Side-chain swaps in a minibinder against a Paenibacillus cytoplasmic protein

The target was a cytoplasmic protein from Paenibacillus, with this sequence: MDADDAPSAFKQTKFASSYEARLHQTPSPNNKTVGFEGQRGETKCILKPPPDPELKKILDEAGINGINYKIGVPDFSPVAKAELEIDHMVGGVGSNGTKARTANFKQADIKFAEQLNNSPELASQFGLTPGKIKAGDIADVREELKLTWHELNDGKTIQLVPSEINSKFGHLGGVGEINAGAFEPGGFADN

The starting minibinder was: QSSSSSAGMSEEERARERRRLLRMLAEQFGVDPDHMEGQTNEDLLELLQFLMAAYGPRYARMAQ

A model of the two together, with the target as the first chain:
């Protein structure tokens, strides 16, 4: 099949980050919770025995036994509860990195609230009533259901995924990708 | 017998070292600590050493 059938994470072929930078942020051979079936960063990453019960539950409910990686990038699509694009994904380091992620999450919460207000079926899956959903309601739902916005490396796509999946399946994400572009010609750190 | 021999750090020492490594990774290279939960202190040190070697000259200019 052509690229239209590929998950969003695997459609991207150009990266500001080096392969090595992405690879070194994937689960290492020493990771006690998860490990690759084959080559690190290029195969399915699965639960090491004894399986973490929360991760196993999430994967079982999704009908999978691990997270596929390709060129150091995970595909969280099988466990994602939502996917959308934000217009102004930003990066940063240190405390600015935290502020960047907070800003990206706010953009996502606003857009997702708009989607839910226009989709009664989807809103009901999150226990929300369409028509009056606001970004703050999305943030509350994320906290209650233990979901996290995962910024993809394309600098625009963001997925709502289980927090345990996002944290245990290590990766360089969209913020890190934007930060890597800061040193390219014309980037904010190019001087 | 005792696991406190010269082979390892105390639990508190390991936790302090982990916090230090994550802080350095976040401050210098923007690594998200929340994406590193399953990584050991050895993994974090290896990542830091790699990033310093690969991007150290760029970081030096940036830190001025």
């Amino acid at each position: 099949m052509d690229a239209d059938d590929a998950p969003s994470a695997f459609k991207q072929t150009k990266f500001a980050s080096s392969y090595e930078a992405r690879l070194h942020q994937t689960p290492s051979p020493n990771n006690k919770t998860v490990g690759f079936e084959g080559q690190r960063g290029e195969t399915k990453c699965i639960l090491k025995p004894p399986p973490d019960p929360e991760l196993k539950k999430i994967l079982d409910e999704a009908g999978i036994n691990g997270i596929n990686y390709k060129i150091g990038v995970p595909d969280f699509s099988p466990v994602a509860k939502a996917e959308l694009e934000i217009d102004h994904m930003v990066g940063g380091v240190g405390s600015n990195g935290t502020k960047a992620r907070t800003a990206n999450f706010k953009q996502a919460d606003i857009k997702f609230a708009e989607q839910l207000n226009n989709s009664p079926e989807l809103a009901s899956q999150f226990g929300l009533t369409p028509g009056k959903i606001k970004a703050g309601d999305i943030a509350d739902v994320r906290e209650e259901l233990k979901l996290t916005w995962h910024e993809l490396n394309d600098g625009k796509t963001i997925q709502l995924v289980p927090s345990e999946i996002n944290s245990k399946f290590g990766h360089l994400g969209g913020v890190g990708e934007i930060n890597a572009g800061a040193f390219e010609p014309g980037g904010f750190a190019d001087n | 017998q005792s696991s406190s021999s010269s082979a390892g750090m105390s639990e508190e020492e390991r936790a302090r070292e982990r916090r230090r490594l994550l802080r350095m990774l976040a401050e210098q290279f923007g690594v998200d600590p929340d994406h590193m939960e399953g990584q050991t202190n050895e993994d974090l040190l290896e990542l830091l050493q790699f990033l310093m070697a690969a991007y150290g000259p760029r970081y030096a200019r940036m830190a001025q």

Every structure and every effect on binding described here was predicted by computation, not measured.

The first candidate, Gly30His + His35Asn + Gln39Tyr, ranked far worse than the starting design, which remained the current lead. All three swaps lay in the binder's loop between helices 2 and 3. His35 had rested against target His171 and hydrogen-bonded to it, Gln39 had bonded to the backbone of target Thr26 and Ser28, and Gly30 had only grazed the target. A shorter side chain at 35 or new rings at 30 and 39 may have spoiled the fit, but no reliable complex emerged to check this.

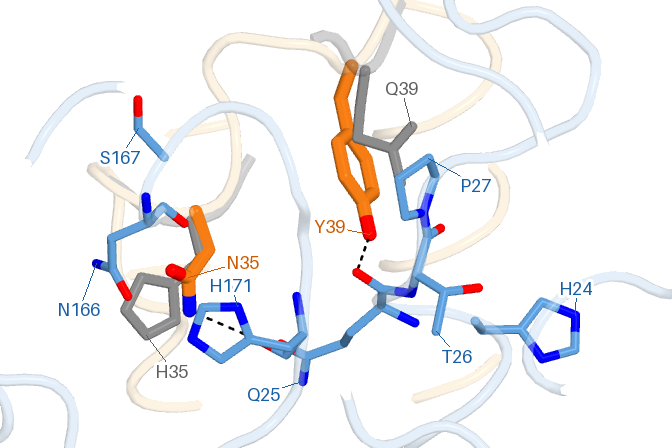
Gln39Tyr and His35Asn are shown with old side chains in gray, new ones in orange, and target residues, including Thr26 and His171, in blue. These views use one predicted model apiece and draw its polar contacts as dashes; the text goes by what most predictions agree on, which may be fewer bonds.

Thr40Gln + Leu47Asn + Tyr55Ser sharply reduced predicted binding, and the binder could not be placed with confidence. Its Thr40 had touched target Asn30, while in helix 3 Leu47 had lain against target His24 and Gln25, and Tyr55 had made only glancing contact. Turning a packed leucine into a polar asparagine was a plausible cost, though it was never tested alone.

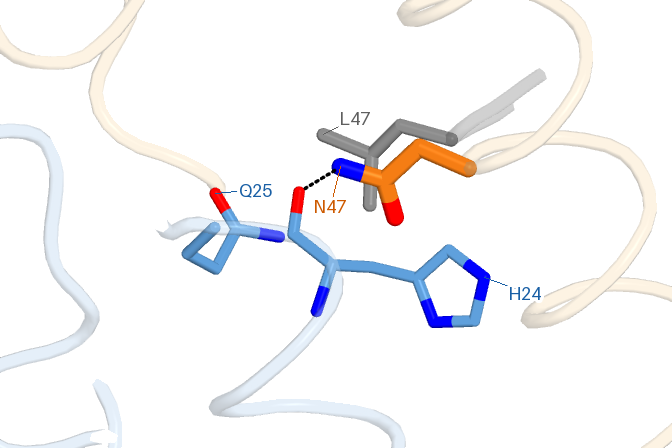
Leu47Asn is shown beside target His24 and Gln25.

With Ala7Ser + Ala15Glu + Ala53Arg, predicted binding was essentially unchanged. These positions, one in each binder helix, made no lasting contact before or after, which probably explains the tolerance. Elsewhere, binder Tyr55 and Arg58 reached target Phe183 and binder Asp43 eased away from target Ser28, to no net benefit. The swaps were not kept.

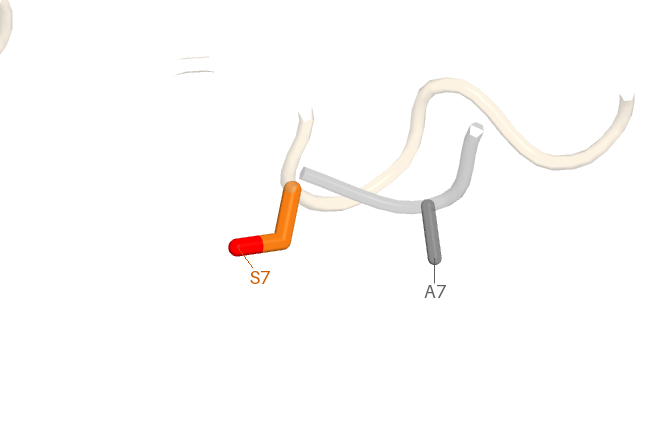
Ala7Ser is shown with no target residue near enough to draw.

Glu37Ser + Gln39Leu + Met62His ranked worse and left the binder's position uncertain. In the loop, Glu37 had formed a salt bridge with target Lys168 and a hydrogen bond with target Ser167, although it also sat near the like charge of target Glu164. Binder Met62 had merely brushed target Val93. Serine cannot make that salt bridge, nor leucine the side-chain hydrogen bonds of Gln39, but whether either loss mattered was unresolved.

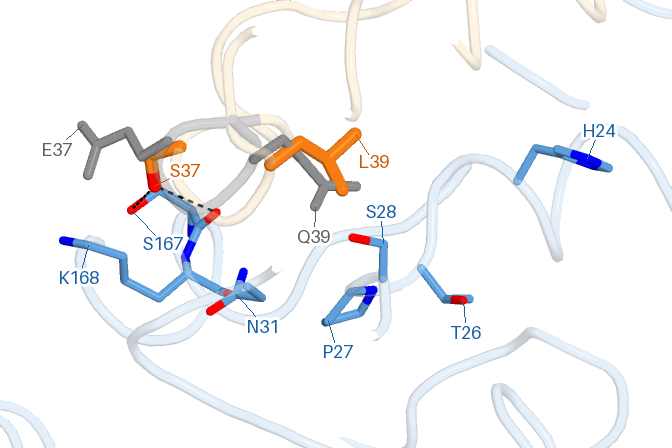
Gln39Leu and Glu37Ser appear with target residues including Thr26, Ser28, Ser167 and Lys168.

Val31Ala + Asp32Tyr + Thr40His ranked far worse, again without a dependable complex. In the binder's loop, Val31 had leaned on target Gln25, Asp32 had paired with the positive charge of target Arg101, and Thr40 had met target Asn30. The candidate shrank a packing group, removed a complementary charge and added bulky rings, any of which could have hurt.

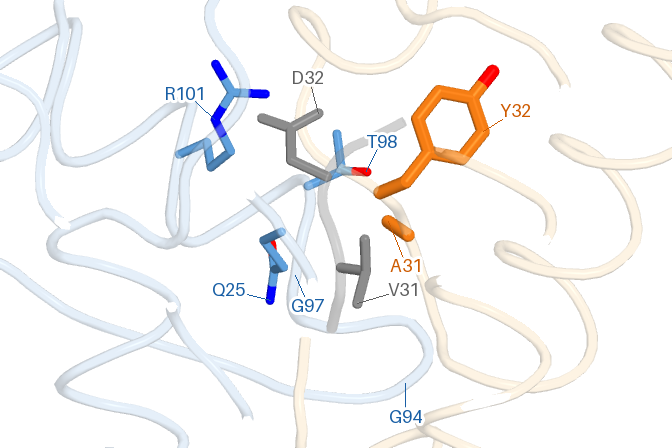
Asp32Tyr and Val31Ala are drawn near target Gln25, Gly94 and Arg101.

Gly38Ser + Arg58Tyr improved predicted binding and became the current lead. Loop residue Gly38 had offered only a backbone hydrogen bond to target Asn31. Serine kept it, added bonds to Asn31 and the backbone of target Lys168, and nestled against that lysine. In helix 3, where Arg58 had found no stable partner, tyrosine lay against target Ala180 and bonded to its backbone. Binder Gln39 traded target Ser28 for Asn31, and binder Asp43 lost some contact. Both swaps supplied a hydroxyl and new interactions, so neither could take sole credit.

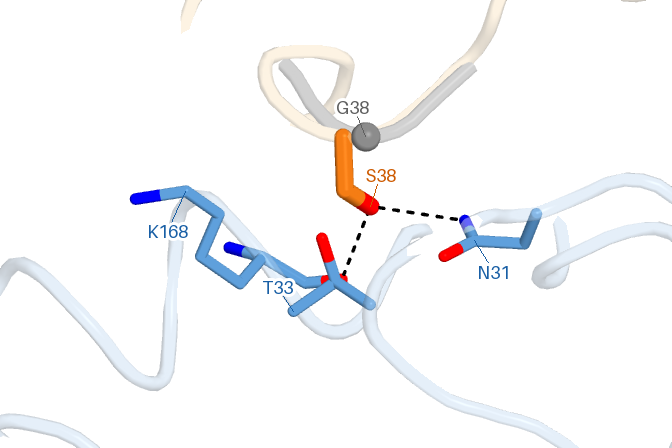
Gly38Ser is shown with target Asn31, Thr33 and Lys168.

On that new lead, Phe50His + Arg61Gly ranked worse. Both swaps were in helix 3. Histidine still touched target Glu20 and His24, as phenylalanine had, but glycine gave up the salt bridge from Arg61 to target Glu184, and binder Tyr59 came away from target Asn179 and Ala180. The cause may have been the lost charge pair, glycine's tendency to loosen a helix, or the more polar ring at 50.

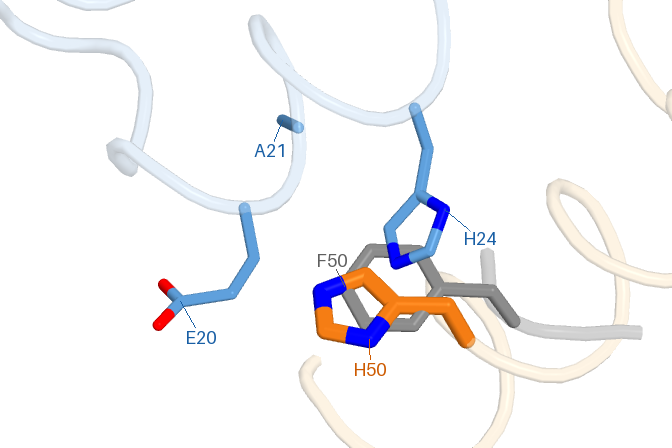
Phe50His is drawn next to target Glu20, Ala21 and His24.

For Glu27Leu + Gly30Leu, predicted binding was greatly reduced, and no trustworthy bound structure resulted. Glu27, in binder helix 2, had rested on target Gly94, while Gly30 had skimmed target Gly92, Val93 and Asn179. Both candidates that enlarged position 30 had now fared badly, suggesting a need for glycine's small size or backbone freedom, though both carried other swaps.

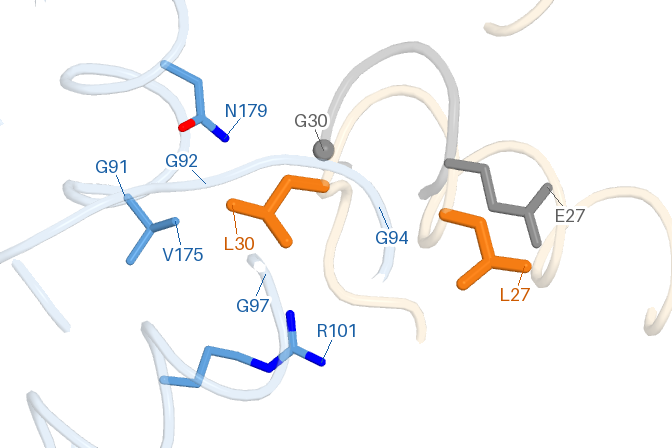
Gly30Leu and Glu27Leu appear with target residues including Gly92, Gly94 and Asn179.

The single swap Ala26Asn ranked better and was carried forward. This helix 2 position made the same backbone-to-backbone hydrogen bond with target Gly94 before and after. The gain belonged to the asparagine, but the contacts did not explain it.

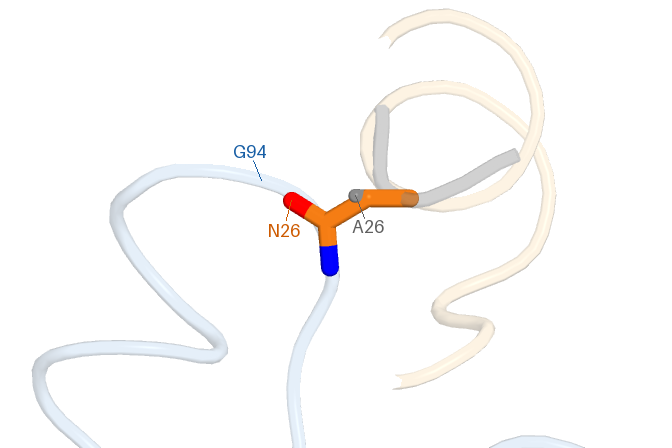
Ala26Asn is shown beside target Gly94.

Ser38Ala, also alone, ranked far worse than the current lead. Alanine retained the backbone bond to target Asn31 but lost serine's other hydrogen bonds, to Asn31 and the backbone of target Lys168, along with the packing against that lysine. Binder Gln39 also let go of Asn31. Since the two side chains differ only by a hydroxyl, that group probably organized this part of the loop. Alanine offered neither the hydroxyl nor the flexibility of the original glycine.

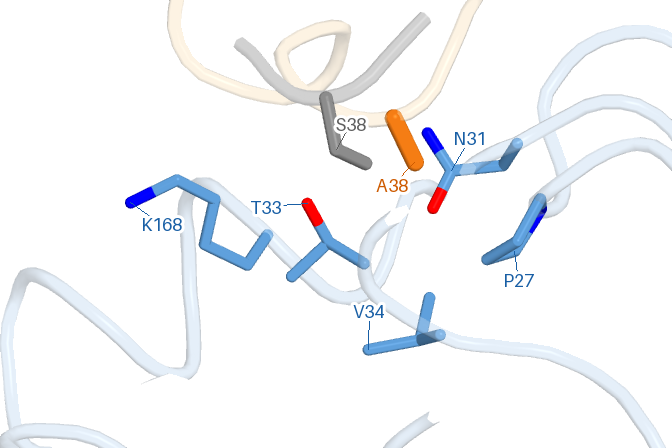
Ser38Ala is drawn among target residues including Pro27, Asn31 and Lys168.

His35Gln left predicted binding about the same and did not displace the current lead. Glutamine still touched and hydrogen-bonded to target His171, though no longer to its backbone. Nearby, binder Ser38 exchanged its hydrogen bonds to target Asn31 and Lys168 for a backbone bond to target Ser28 and packing against target Pro27 and Asn31. Glutamine's amide reaches about as far as histidine's ring nitrogens, which may be why it could stand in.

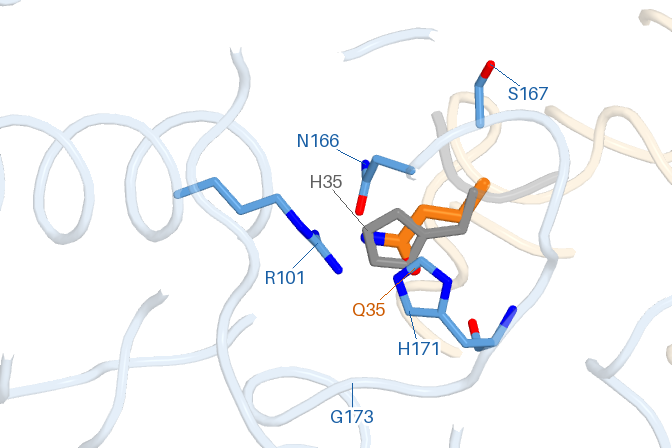
His35Gln is shown near target Arg101, Ser167 and His171.

Ser6Asp + His35Gln + Glu37Gly ranked better, and all three swaps entered the current lead. Position 6, in helix 1, stayed clear of the interface. Gln35 still lay against target His171, and this time bonded to target Arg101 and the backbone of target His171 and Leu172. Gly37 kept a backbone bond to target Ser167 while shedding the glutamate's side-chain contacts, including both the salt bridge to target Lys168 and the close approach to target Glu164.

That salt bridge was therefore dispensable here. Because His35Gln alone had made little difference, glycine may have helped by relieving repulsion or letting the loop settle around the glutamine, though a contribution from Asp6 could not be excluded.

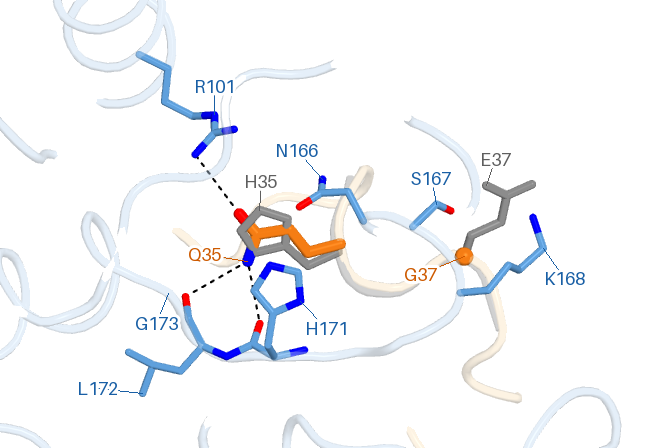
His35Gln and Glu37Gly appear with target Arg101, Ser167, Lys168, His171 and Leu172.

After Tyr59Ala, the ranking hardly moved, and the current lead kept its tyrosine. The ring, in binder helix 3, had touched target Asn179, whereas alanine made no sustained contact. That packing apparently contributed little, a reminder that a visible contact need not be an important one.

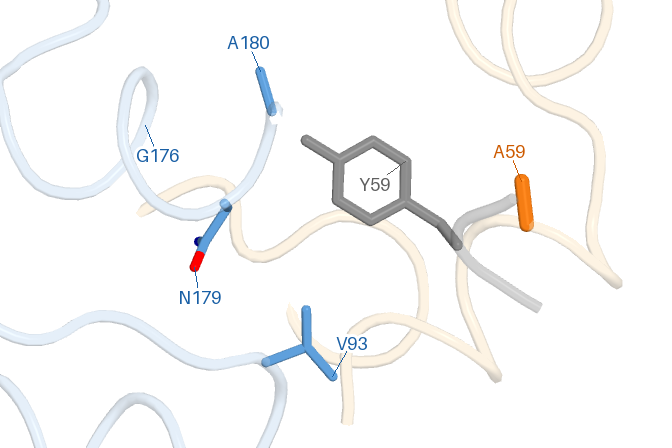
Tyr59Ala is drawn with target Val93, Gly176, Asn179 and Ala180.

Phe29Leu + Glu46Asp reduced predicted binding by a wide margin. In binder helix 3, Glu46 had lain against target His24, and the shorter aspartate lost that contact. Position 29, in helix 2, only grazed target Val93 and Asn179 with either side chain. New packing by binder Glu27, Met36 and Leu51 did not compensate. Reach at 46 may have mattered, or phenylalanine may have supported the binder's own fold; the pair of swaps left this open.

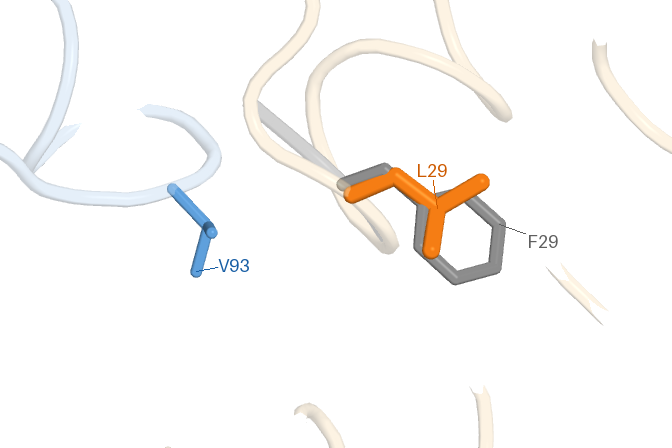
Phe29Leu is shown beside target Val93.

Gln39Val + Thr40Glu improved predicted binding and took over as the current lead. In the loop, Gln39 had hydrogen-bonded to target Asn31 and the backbone of target Thr26; valine instead sat against target Gln25. Thr40 had by now only brushed target Asn30, whereas glutamate lay along target Ser28, Asn30 and Asn31, bonding to Asn31 and, through its own backbone, to Ser28. Binder Ser38 shifted from Asn31 to target Pro27 and Ser28, binder Asp34 gained a backbone bond to target Ser167, and binder Phe50 left target His24.

The two swaps may have divided the work, with valine packing while glutamate took over the polar contact with Asn31. Earlier candidates with tyrosine or leucine at 39, or glutamine or histidine at 40, had lost ground, but neither position was ever changed alone.

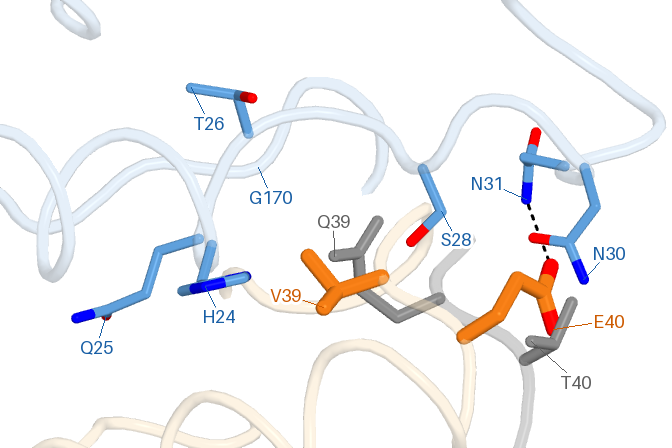
Gln39Val and Thr40Glu appear with target Gln25, Thr26, Ser28, Asn30 and Asn31.

That candidate was the best overall, ranking far better than the start and having a confidently predicted interface. It carried Ser6Asp + Ala26Asn + His35Gln + Glu37Gly + Gly38Ser + Gln39Val + Thr40Glu + Arg58Tyr, giving this sequence: QSSSSDAGMSEEERARERRRLLRMLNEQFGVDPDQMGSVENEDLLELLQFLMAAYGPYYARMAQ

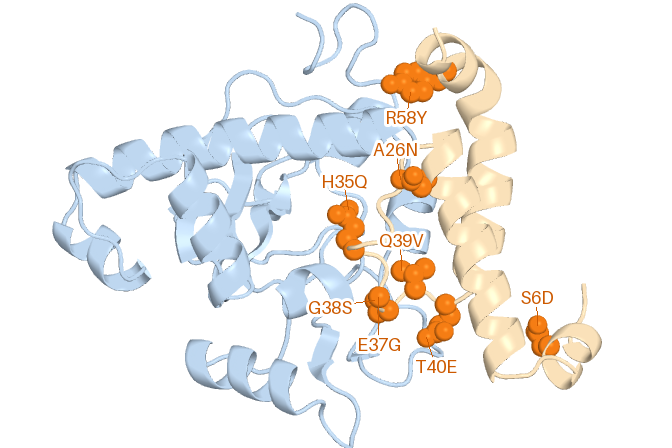
The whole final complex is shown with the target in pale blue, the binder in pale orange, and side chains that differ from the start as orange spheres.

Against this target, the predictions favored a closely fitted binder loop from positions 31 to 40, with hydrogen bonds to the target's backbone. The clearest preference was for serine's small hydroxyl-bearing side chain at 38, beside target Lys168. Around it, the favored design had glutamine at 35 against target His171, where histidine also served, glycine at 37 by target Ser167, and glutamate at 40 along target Ser28, Asn30 and Asn31. Nonpolar binder residues at 31, 36 and 39 gathered on target Gln25, and an aspartate at 32 faced target Arg101.

In the binder's helices, the predictions favored asparagine over alanine at 26, and a combination of Glu46, Leu47 and Phe50 along the target helix spanning Glu20 to Gln25, with Tyr58 at target Ala180. They argued most directly against alanine at 38. With less certainty, since the swaps came in groups, they also disfavored bulk at 30, losing the acid at 32, more polar residues at 47 and 50, smaller ones at 29, 31 and 46, and glycine at 61.